# Nanobody variants against Clostridium ribose 5-phosphate isomerase

Target, ribose 5-phosphate isomerase from Clostridium: MYNADKYKKIIDIICSIKGIDENELCKILKDKDLKYLLFLFLKKYKCDNLERISRDFFINNKKVVNYNFRKAQEKLLINSQFREIYFEIEKEIEK

Starting nanobody, numbered sequentially along the chain: QVQLVESGGGLVQPGRSLRLSCAASGYTISSRTSAWYRQAPGKQRELVASIFSKRLIFYADSVKGRFTISRDNGKNTVYLQMNSLKPEDTAVYYCNVGARKYWGQGTQVTVSS

Co-folded model of the target and the binder:
Amino acid sequence: MYNADKYKKIIDIICSIKGIDENELCKILKDKDLKYLLFLFLKKYKCDNLERISRDFFINNKKVVNYNFRKAQEKLLINSQFREIYFEIEKEIEK
Amino acid sequence: QVQLVESGGGLVQPGRSLRLSCAASGYTISSRTSAWYRQAPGKQRELVASIFSKRLIFYADSVKGRFTISRDNGKNTVYLQMNSLKPEDTAVYYCNVGARKYWGQGTQVTVSS
Repeated sequence: MYNADKYKKIIDIICSIKGIDENELCKILKDKDLKYLLFLFLKKYKCDNLERISRDFFINNKKVVNYNFRKAQEKLLINSQFREIYFEIEKEIEK
Repeated sequence: QVQLVESGGGLVQPGRSLRLSCAASGYTISSRTSAWYRQAPGKQRELVASIFSKRLIFYADSVKGRFTISRDNGKNTVYLQMNSLKPEDTAVYYCNVGARKYWGQGTQVTVSS
């Protein structure tokens, strides 16, 4: 399922895990696992354009986005608990 | 069409326990995010506990070790067991499902000597 609002759905689900409000999106960046999940799903669903990310997260550098995505992929490869969390969230996004 | 009905609130003395229930209809809660939030007078609403799956449960620091979130998929109901209640737990407690999409009306919990 690939709705036009995939970006918003990803943000809403990640925020719900730790009760982050829509006015507090930068708190996602302060939690390493939430940050990694964010970049993994934004890349997966092709929602990672710099305009959206700079608006909501104040990240204006594509290198920062790419670095965090690479680190998130590394954690997915080596950490089975993180992988299980990733797949559980993926199921929710696909609903 | 989605309805969430909270129950189990009340007035209790410090150190006592309450169990909140949130029965959902029109929405299946299995394998989806369910949460309890609370709002004390003059304060912003805060997350108390959330359950995304058996392996992803979060608690606010102020309630860890005292509160337990759970759900019964057969009854389509999410619970909050609140033990060792303190006056600072006094608030309206809200059930939330669907990643902050659906909310109940709230149930009052008052902890007072």

All structures and outcomes here are computed, and none rests on a binding measurement.

## The CDR1 and CDR2 face

Bottom line on Arg32Lys, Ser50Glu and Leu56Ile together: poorer predicted binding. In the starting design, the first template, Arg32 rests against target Glu92 and Lys95, Ser50 hydrogen-bonds to the backbone of target Ile17, and Leu56 lies on target Ile17 and Ile85. The variant has no reliable docked model, so no substitution can be singled out, and the template stays.

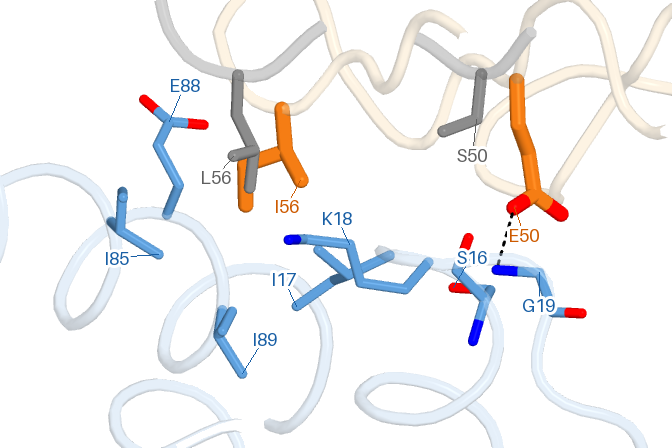
Leu56Ile and Ser50Glu near target Ile17, Lys18 and Ile85, with old side chains gray, new ones orange and target residues blue. Dashes in these pictures mark polar contacts in a single prediction; the discussion ignores those that don't recur across predictions.

A quick pass on Thr33Leu, Leu56His and Phe58Tyr suggests that they help predicted binding. Leu33 settles against target Ser16, which threonine only grazes. His56 gives up target Ile17 but keeps Ile85, reaches Gln81 and Glu84, and hydrogen-bonds to the latter. A polar ring plausibly suits this border between greasy and charged surface. Tyr58 lies on target Lys18 as phenylalanine does, and binder Phe52 picks up target Ile85. The credit cannot be divided, and all three substitutions enter the template.

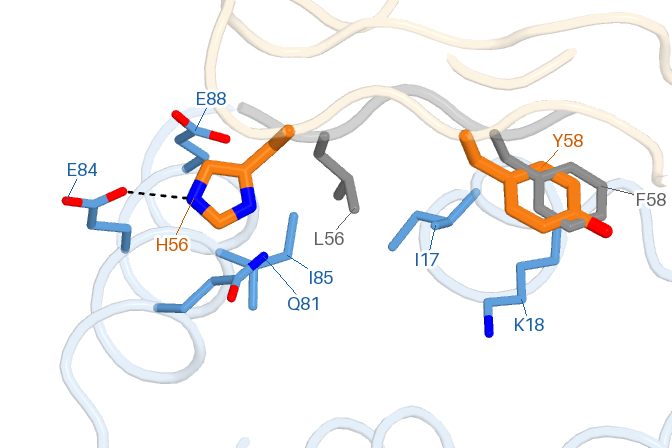
Leu56His and Phe58Tyr with target Lys18, Gln81, Glu84 and Ile85.

The outcome of Leu33Val is a predicted loss of binding. Leucine sits against target Ser16, and the shorter valine might not reach as well in this template, but no dependable pose emerges to check that. Leu33 stays.

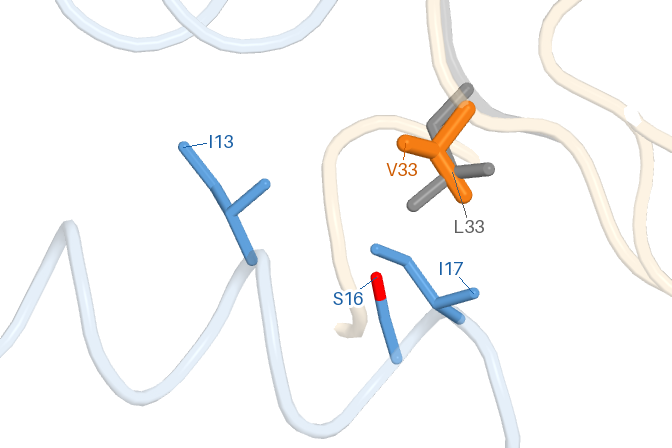
Leu33Val beside target Ile13, Ser16 and Ile17.

## CDR3 and the target's Glu88 to Lys95 stretch

For the binder in complex with the target, Phe52Ile with Arg100Lys is predicted to enhance affinity. Ile52 keeps target Ile17 and Glu88 but loses the ring's contacts with Ile85 and Ile89. Lys100 only brushes the target, whereas arginine forms a salt bridge with Asp12 and a hydrogen bond to the Ile20 backbone. Elsewhere, binder Arg32 gains a salt bridge with target Glu92, while binder Arg55 and His56 stop packing against target Glu84. These mostly lost contacts do not explain the gain. The pair joins the template.

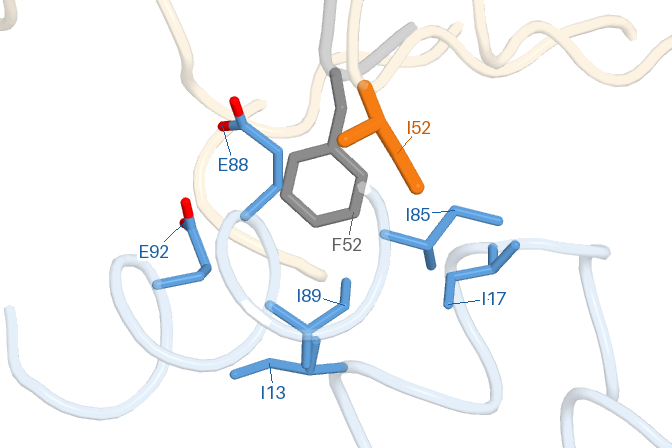
Phe52Ile among target Ile17, Ile85, Glu88 and Ile89.

Gly98Phe weakens predicted affinity. Glycine in CDR3 hardly meets target Glu92, whereas the ring presses against both Glu92 and Lys95. Binder His56 and Ala99 also gain contact with target Glu84 and Asp12, respectively. Covering charged groups with a bulky, nonpolar ring may cost more than the added contact returns, and Gly98 is kept.

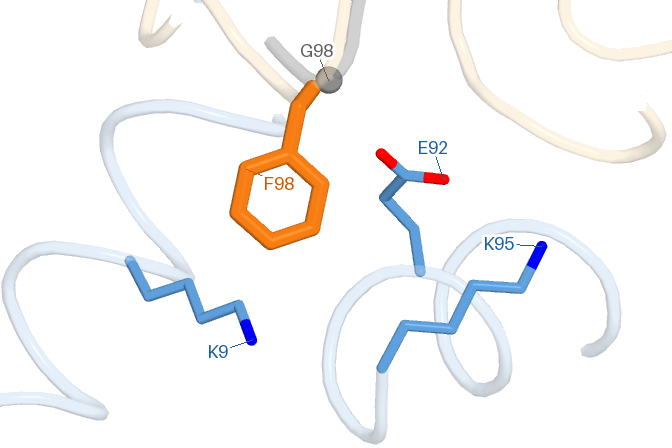
Gly98Phe next to target Glu92 and Lys95.

Bottom line on Arg32Ser: improved predicted binding. Arginine forms a salt bridge with target Glu92, but also brings its positive charge up against target Lys95. Serine only skims both. Relief of that repulsion, or removal of a long flexible side chain, may outweigh the lost bridge. Ser32 enters the template.

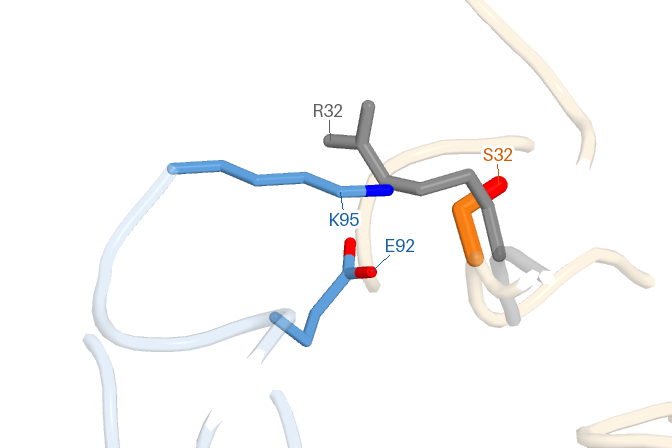
Arg32Ser facing target Glu92 and Lys95.

On a quick pass, Gly98Gln seems binding-neutral in the prediction. Glutamine makes only glancing contact with target Glu92 and Lys95, adding little to glycine. Being polar and flexible, it can probably stay in solvent more easily than phenylalanine. The template keeps Gly98.

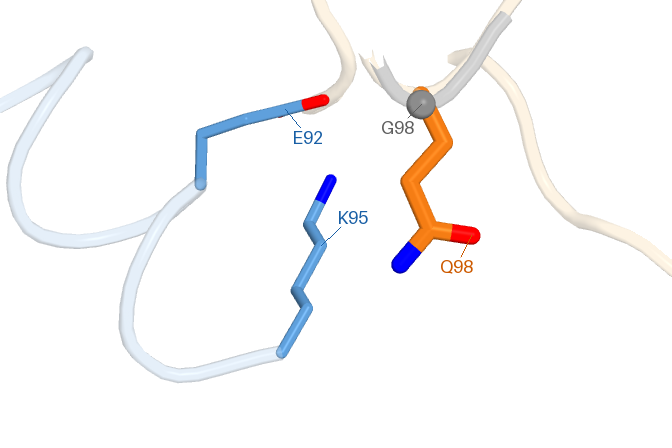
Gly98Gln near target Glu92 and Lys95.

## Around target Ser16, Ile17 and Lys18

The outcome of Ser31Glu, Ile52Tyr and Tyr58Gln is a large predicted loss of binding, with no trustworthy pose. In the template, Ser31 lies loosely by target Glu88, Glu92 and Lys95, Ile52 meets target Ile17 and Glu88, and Tyr58 covers target Lys18. An acid near the glutamates, extra bulk at 52 or loss of the ring at 58 could each contribute. None is kept.

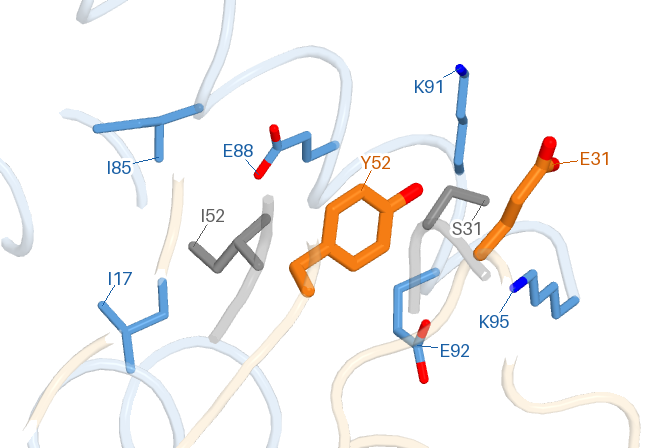
Ile52Tyr and Ser31Glu with target Ile17, Glu88, Glu92 and Lys95.

In the modelled complex, Ser50Trp with Tyr58Asn strongly reduces affinity. Trp50 retains the hydrogen bond to the backbone of target Ile17 and adds packing there, and binder Ile52 gains target Ile85. Asn58, however, loses target Lys18 and finds no stable replacement. That loss is a plausible cause, although tryptophan's bulk cannot be ruled out. The template is unchanged.

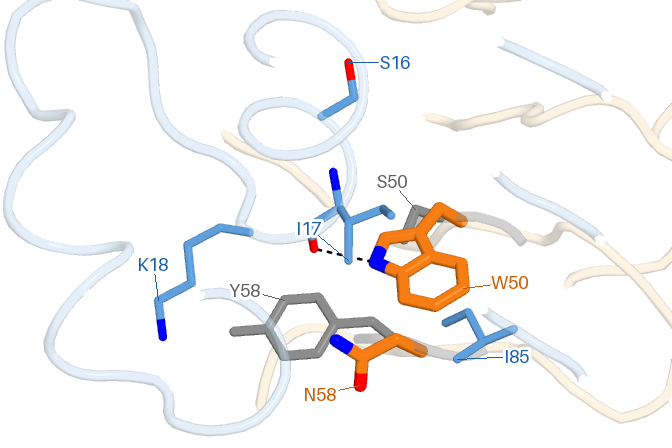
Ser50Trp and Tyr58Asn by target Ser16, Ile17 and Lys18.

Tyr27Val, Leu33His and Tyr58Met together greatly weaken predicted affinity. Tyr27 is peripheral, just reaching target Glu92 and Lys95. Leu33 lies on target Ser16 and hydrogen-bonds through its backbone to target Glu92, while Tyr58 rests on target Lys18. Positions 33 and 58 are thus the likelier sources of the loss, but the variant cannot be placed with confidence. It is dropped.

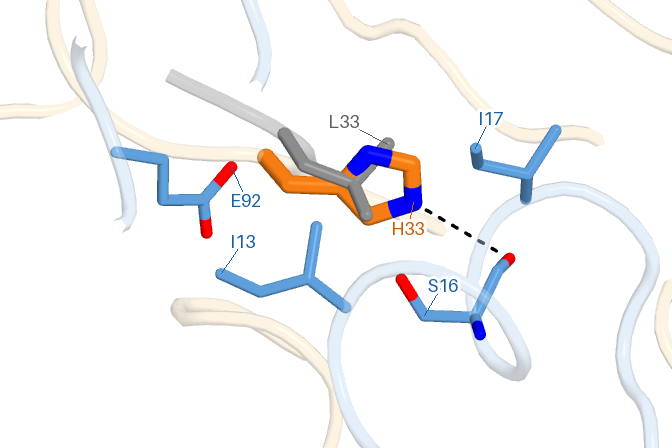
Leu33His near target Ser16, Ile17 and Glu92.

Bottom line on Leu33Ile, Ser50His and Tyr58Phe: much poorer predicted binding, again without a reliable pose. The replaced residues contact target Ser16, Ile17 and Lys18, respectively. Phe58 lies on that lysine in the starting design and isoleucine is a modest change, so suspicion falls on histidine crowding the serine's backbone hydrogen bond. That is untested alone, and the template stands.

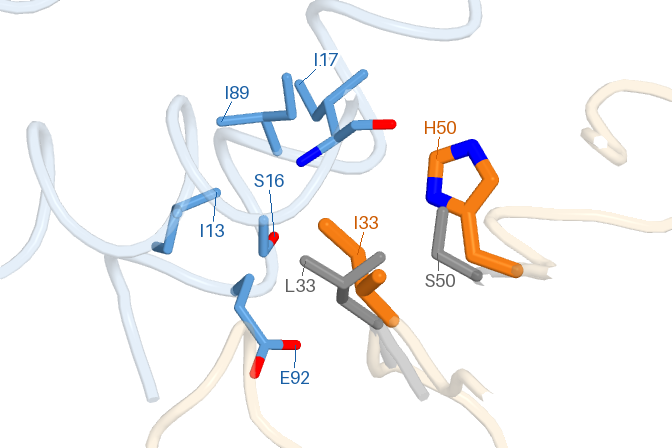
Leu33Ile and Ser50His with target Ile13, Ser16 and Ile17.

A quick pass on Leu33Tyr indicates that it hurts predicted binding. Tyrosine preserves leucine's contact with target Ser16 and the backbone hydrogen bond to target Glu92, and adds a hydrogen bond to the Ser16 backbone. The contacts do not account for the loss, though the ring may be too large for the site. Leu33 remains.

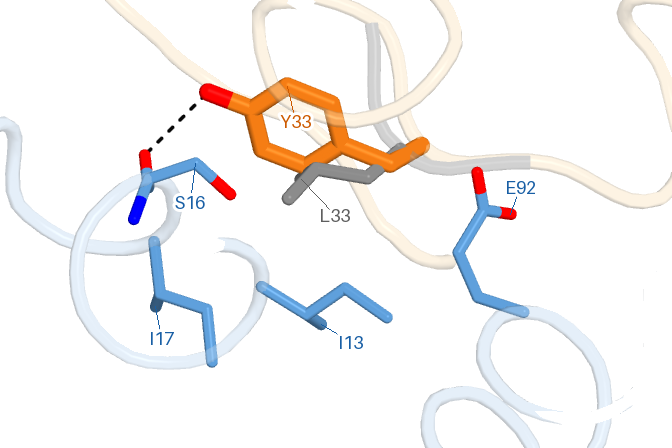
Leu33Tyr against target Ser16, Ile17 and Glu92.

## The interface center and its edges

The outcome of Tyr27Trp, Ile52Trp and His56Trp is a large loss of predicted binding. Trp27 makes no lasting contact. Trp52 spreads beyond target Ile17 and Glu88 onto Ile13, Ile89 and Glu92. Trp56 keeps target Ile85 and hydrogen-bonds to Glu88, but abandons Gln81 and Glu84. Framework Leu47 also loses target Gly19, hinting that the large rings displace the binder. The variant is set aside.

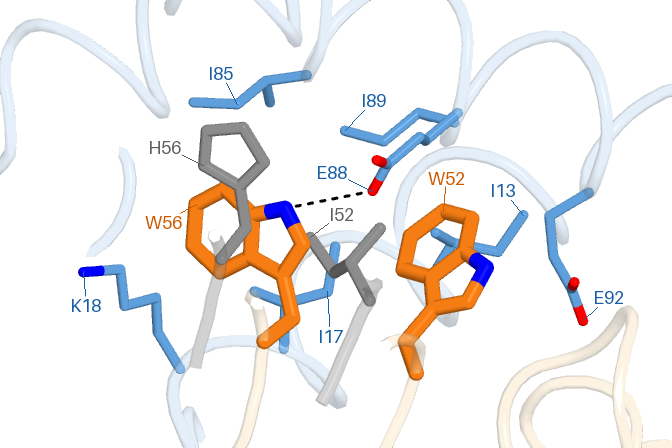
Ile52Trp and His56Trp among target Ile13, Ile17, Ile85, Glu88 and Ile89.

For the bound nanobody, Ser31Asp, Ser50Asp and Tyr58Trp are predicted to reduce affinity sharply. No credible pose results, so explanations are tentative. Asp31 would sit near target Glu88 and Glu92, Asp50 would put a charge at the serine's bond to the target Ile17 backbone, and Trp58 would enlarge the ring over target Lys18. None is carried forward.

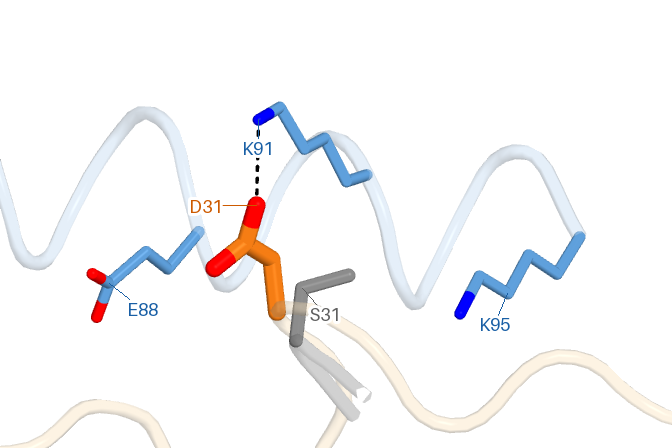
Ser31Asp near target Glu88, Lys91 and Lys95.

Tyr58Lys greatly weakens predicted affinity. Lysine still contacts target Lys18 and also reaches Ile17, but it replaces a flat, neutral ring with a flexible chain carrying the same charge as its partner. Repulsion and poorer packing are both plausible. This single substitution shows that position 58 matters in its own right, and Tyr58 stays.

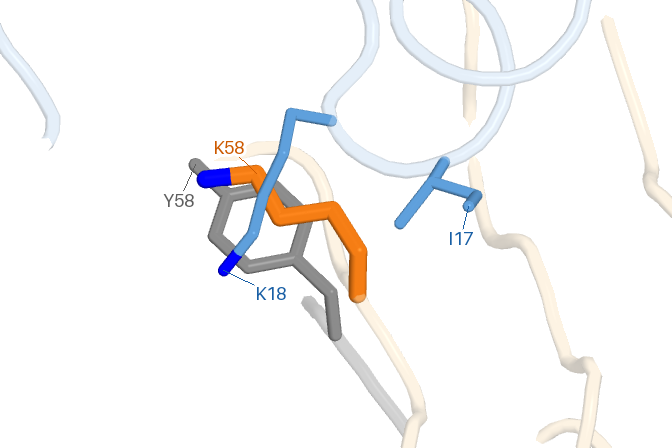
Tyr58Lys alongside target Ile17 and Lys18.

Bottom line on Tyr27Leu: predicted binding is essentially unaffected. Tyrosine's faint contact with target Glu92 and Lys95 disappears, while binder Ser31 gains a hydrogen bond to that lysine. The side chain at 27 appears to contribute little, and the template keeps Tyr27.

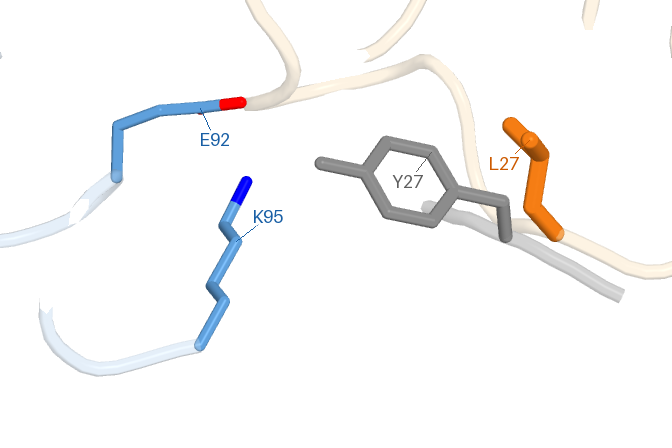
Tyr27Leu near target Glu92 and Lys95.

A quick pass on Leu33Val, now in the current template, suggests that it helps predicted binding. Valine keeps target Ser16 and the backbone hydrogen bond to Glu92, and adds contact with Ile17. Binder Thr28 gains a backbone hydrogen bond to target Lys95, while binder Ser32 and Tyr37 settle onto target Glu92 and Gly19, respectively. The smaller side chain may let CDR1 sit closer. The same substitution fares worse before Phe52Ile, Arg100Lys and Arg32Ser are present, so its value seems to depend on that background. Val33 is adopted.

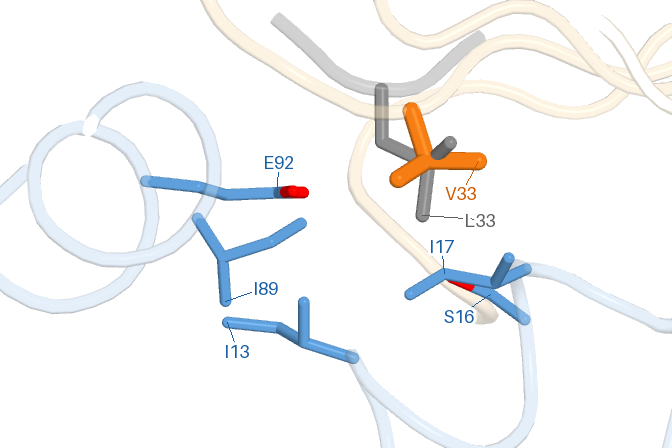
Leu33Val with target Ser16, Ile17, Ile89 and Glu92.

## The assembled interface

The best design overall carries Arg32Ser, Thr33Val, Phe52Ile, Leu56His, Phe58Tyr and Arg100Lys. It is predicted to bind far better than the starting nanobody, with a confidently modelled interface.

Final sequence: QVQLVESGGGLVQPGRSLRLSCAASGYTISSSVSAWYRQAPGKQRELVASIISKRHIYYADSVKGRFTISRDNGKNTVYLQMNSLKPEDTAVYYCNVGAKKYWGQGTQVTVSS

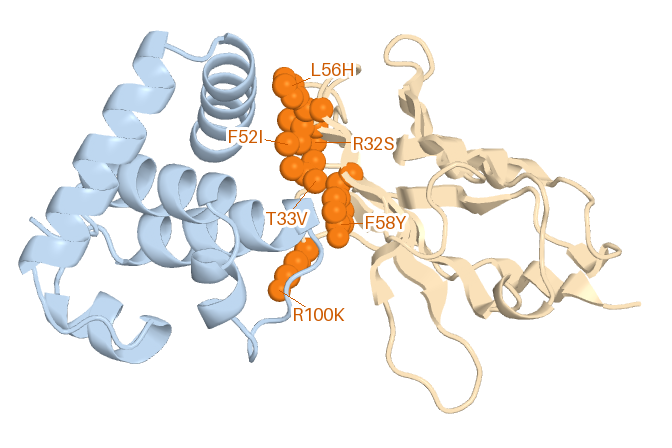
The whole final complex, with the target pale blue, the binder pale orange and side chains that differ from the start as orange spheres.

## What this target wants from a binder

The predictions favor compact aliphatic residues at the center: Val33 on target Ser16 and Ile17, alongside Ile52 on target Ile17, Glu88 and Ile89. They favor a small Ser50 bonding to the target Ile17 backbone, although its replacements appear only in combinations. Position 58 does best with a neutral aromatic ring over target Lys18, with tyrosine in the best design.

Around that core, binder His56 and Arg55 supply a hydrogen bond and a salt bridge to target Glu84. Framework Tyr37 and Leu47 cover target Gly19, while binder Ala99 meets target Ile13 and Lys100 bonds to the target Ile20 backbone. Near target Glu92 and Lys95, the predictions favor a small, neutral residue at 32, leaving the CDR1 backbone to form the hydrogen bonds.

They disfavor lysine at 58, arginine at 32, tyrosine at 33 and phenylalanine at 98. Acids at 31 or 50 and tyrosine or tryptophan at 52 are also suspect, on weaker evidence from combined substitutions. Extra contacts alone are a poor guide to predicted affinity on this surface.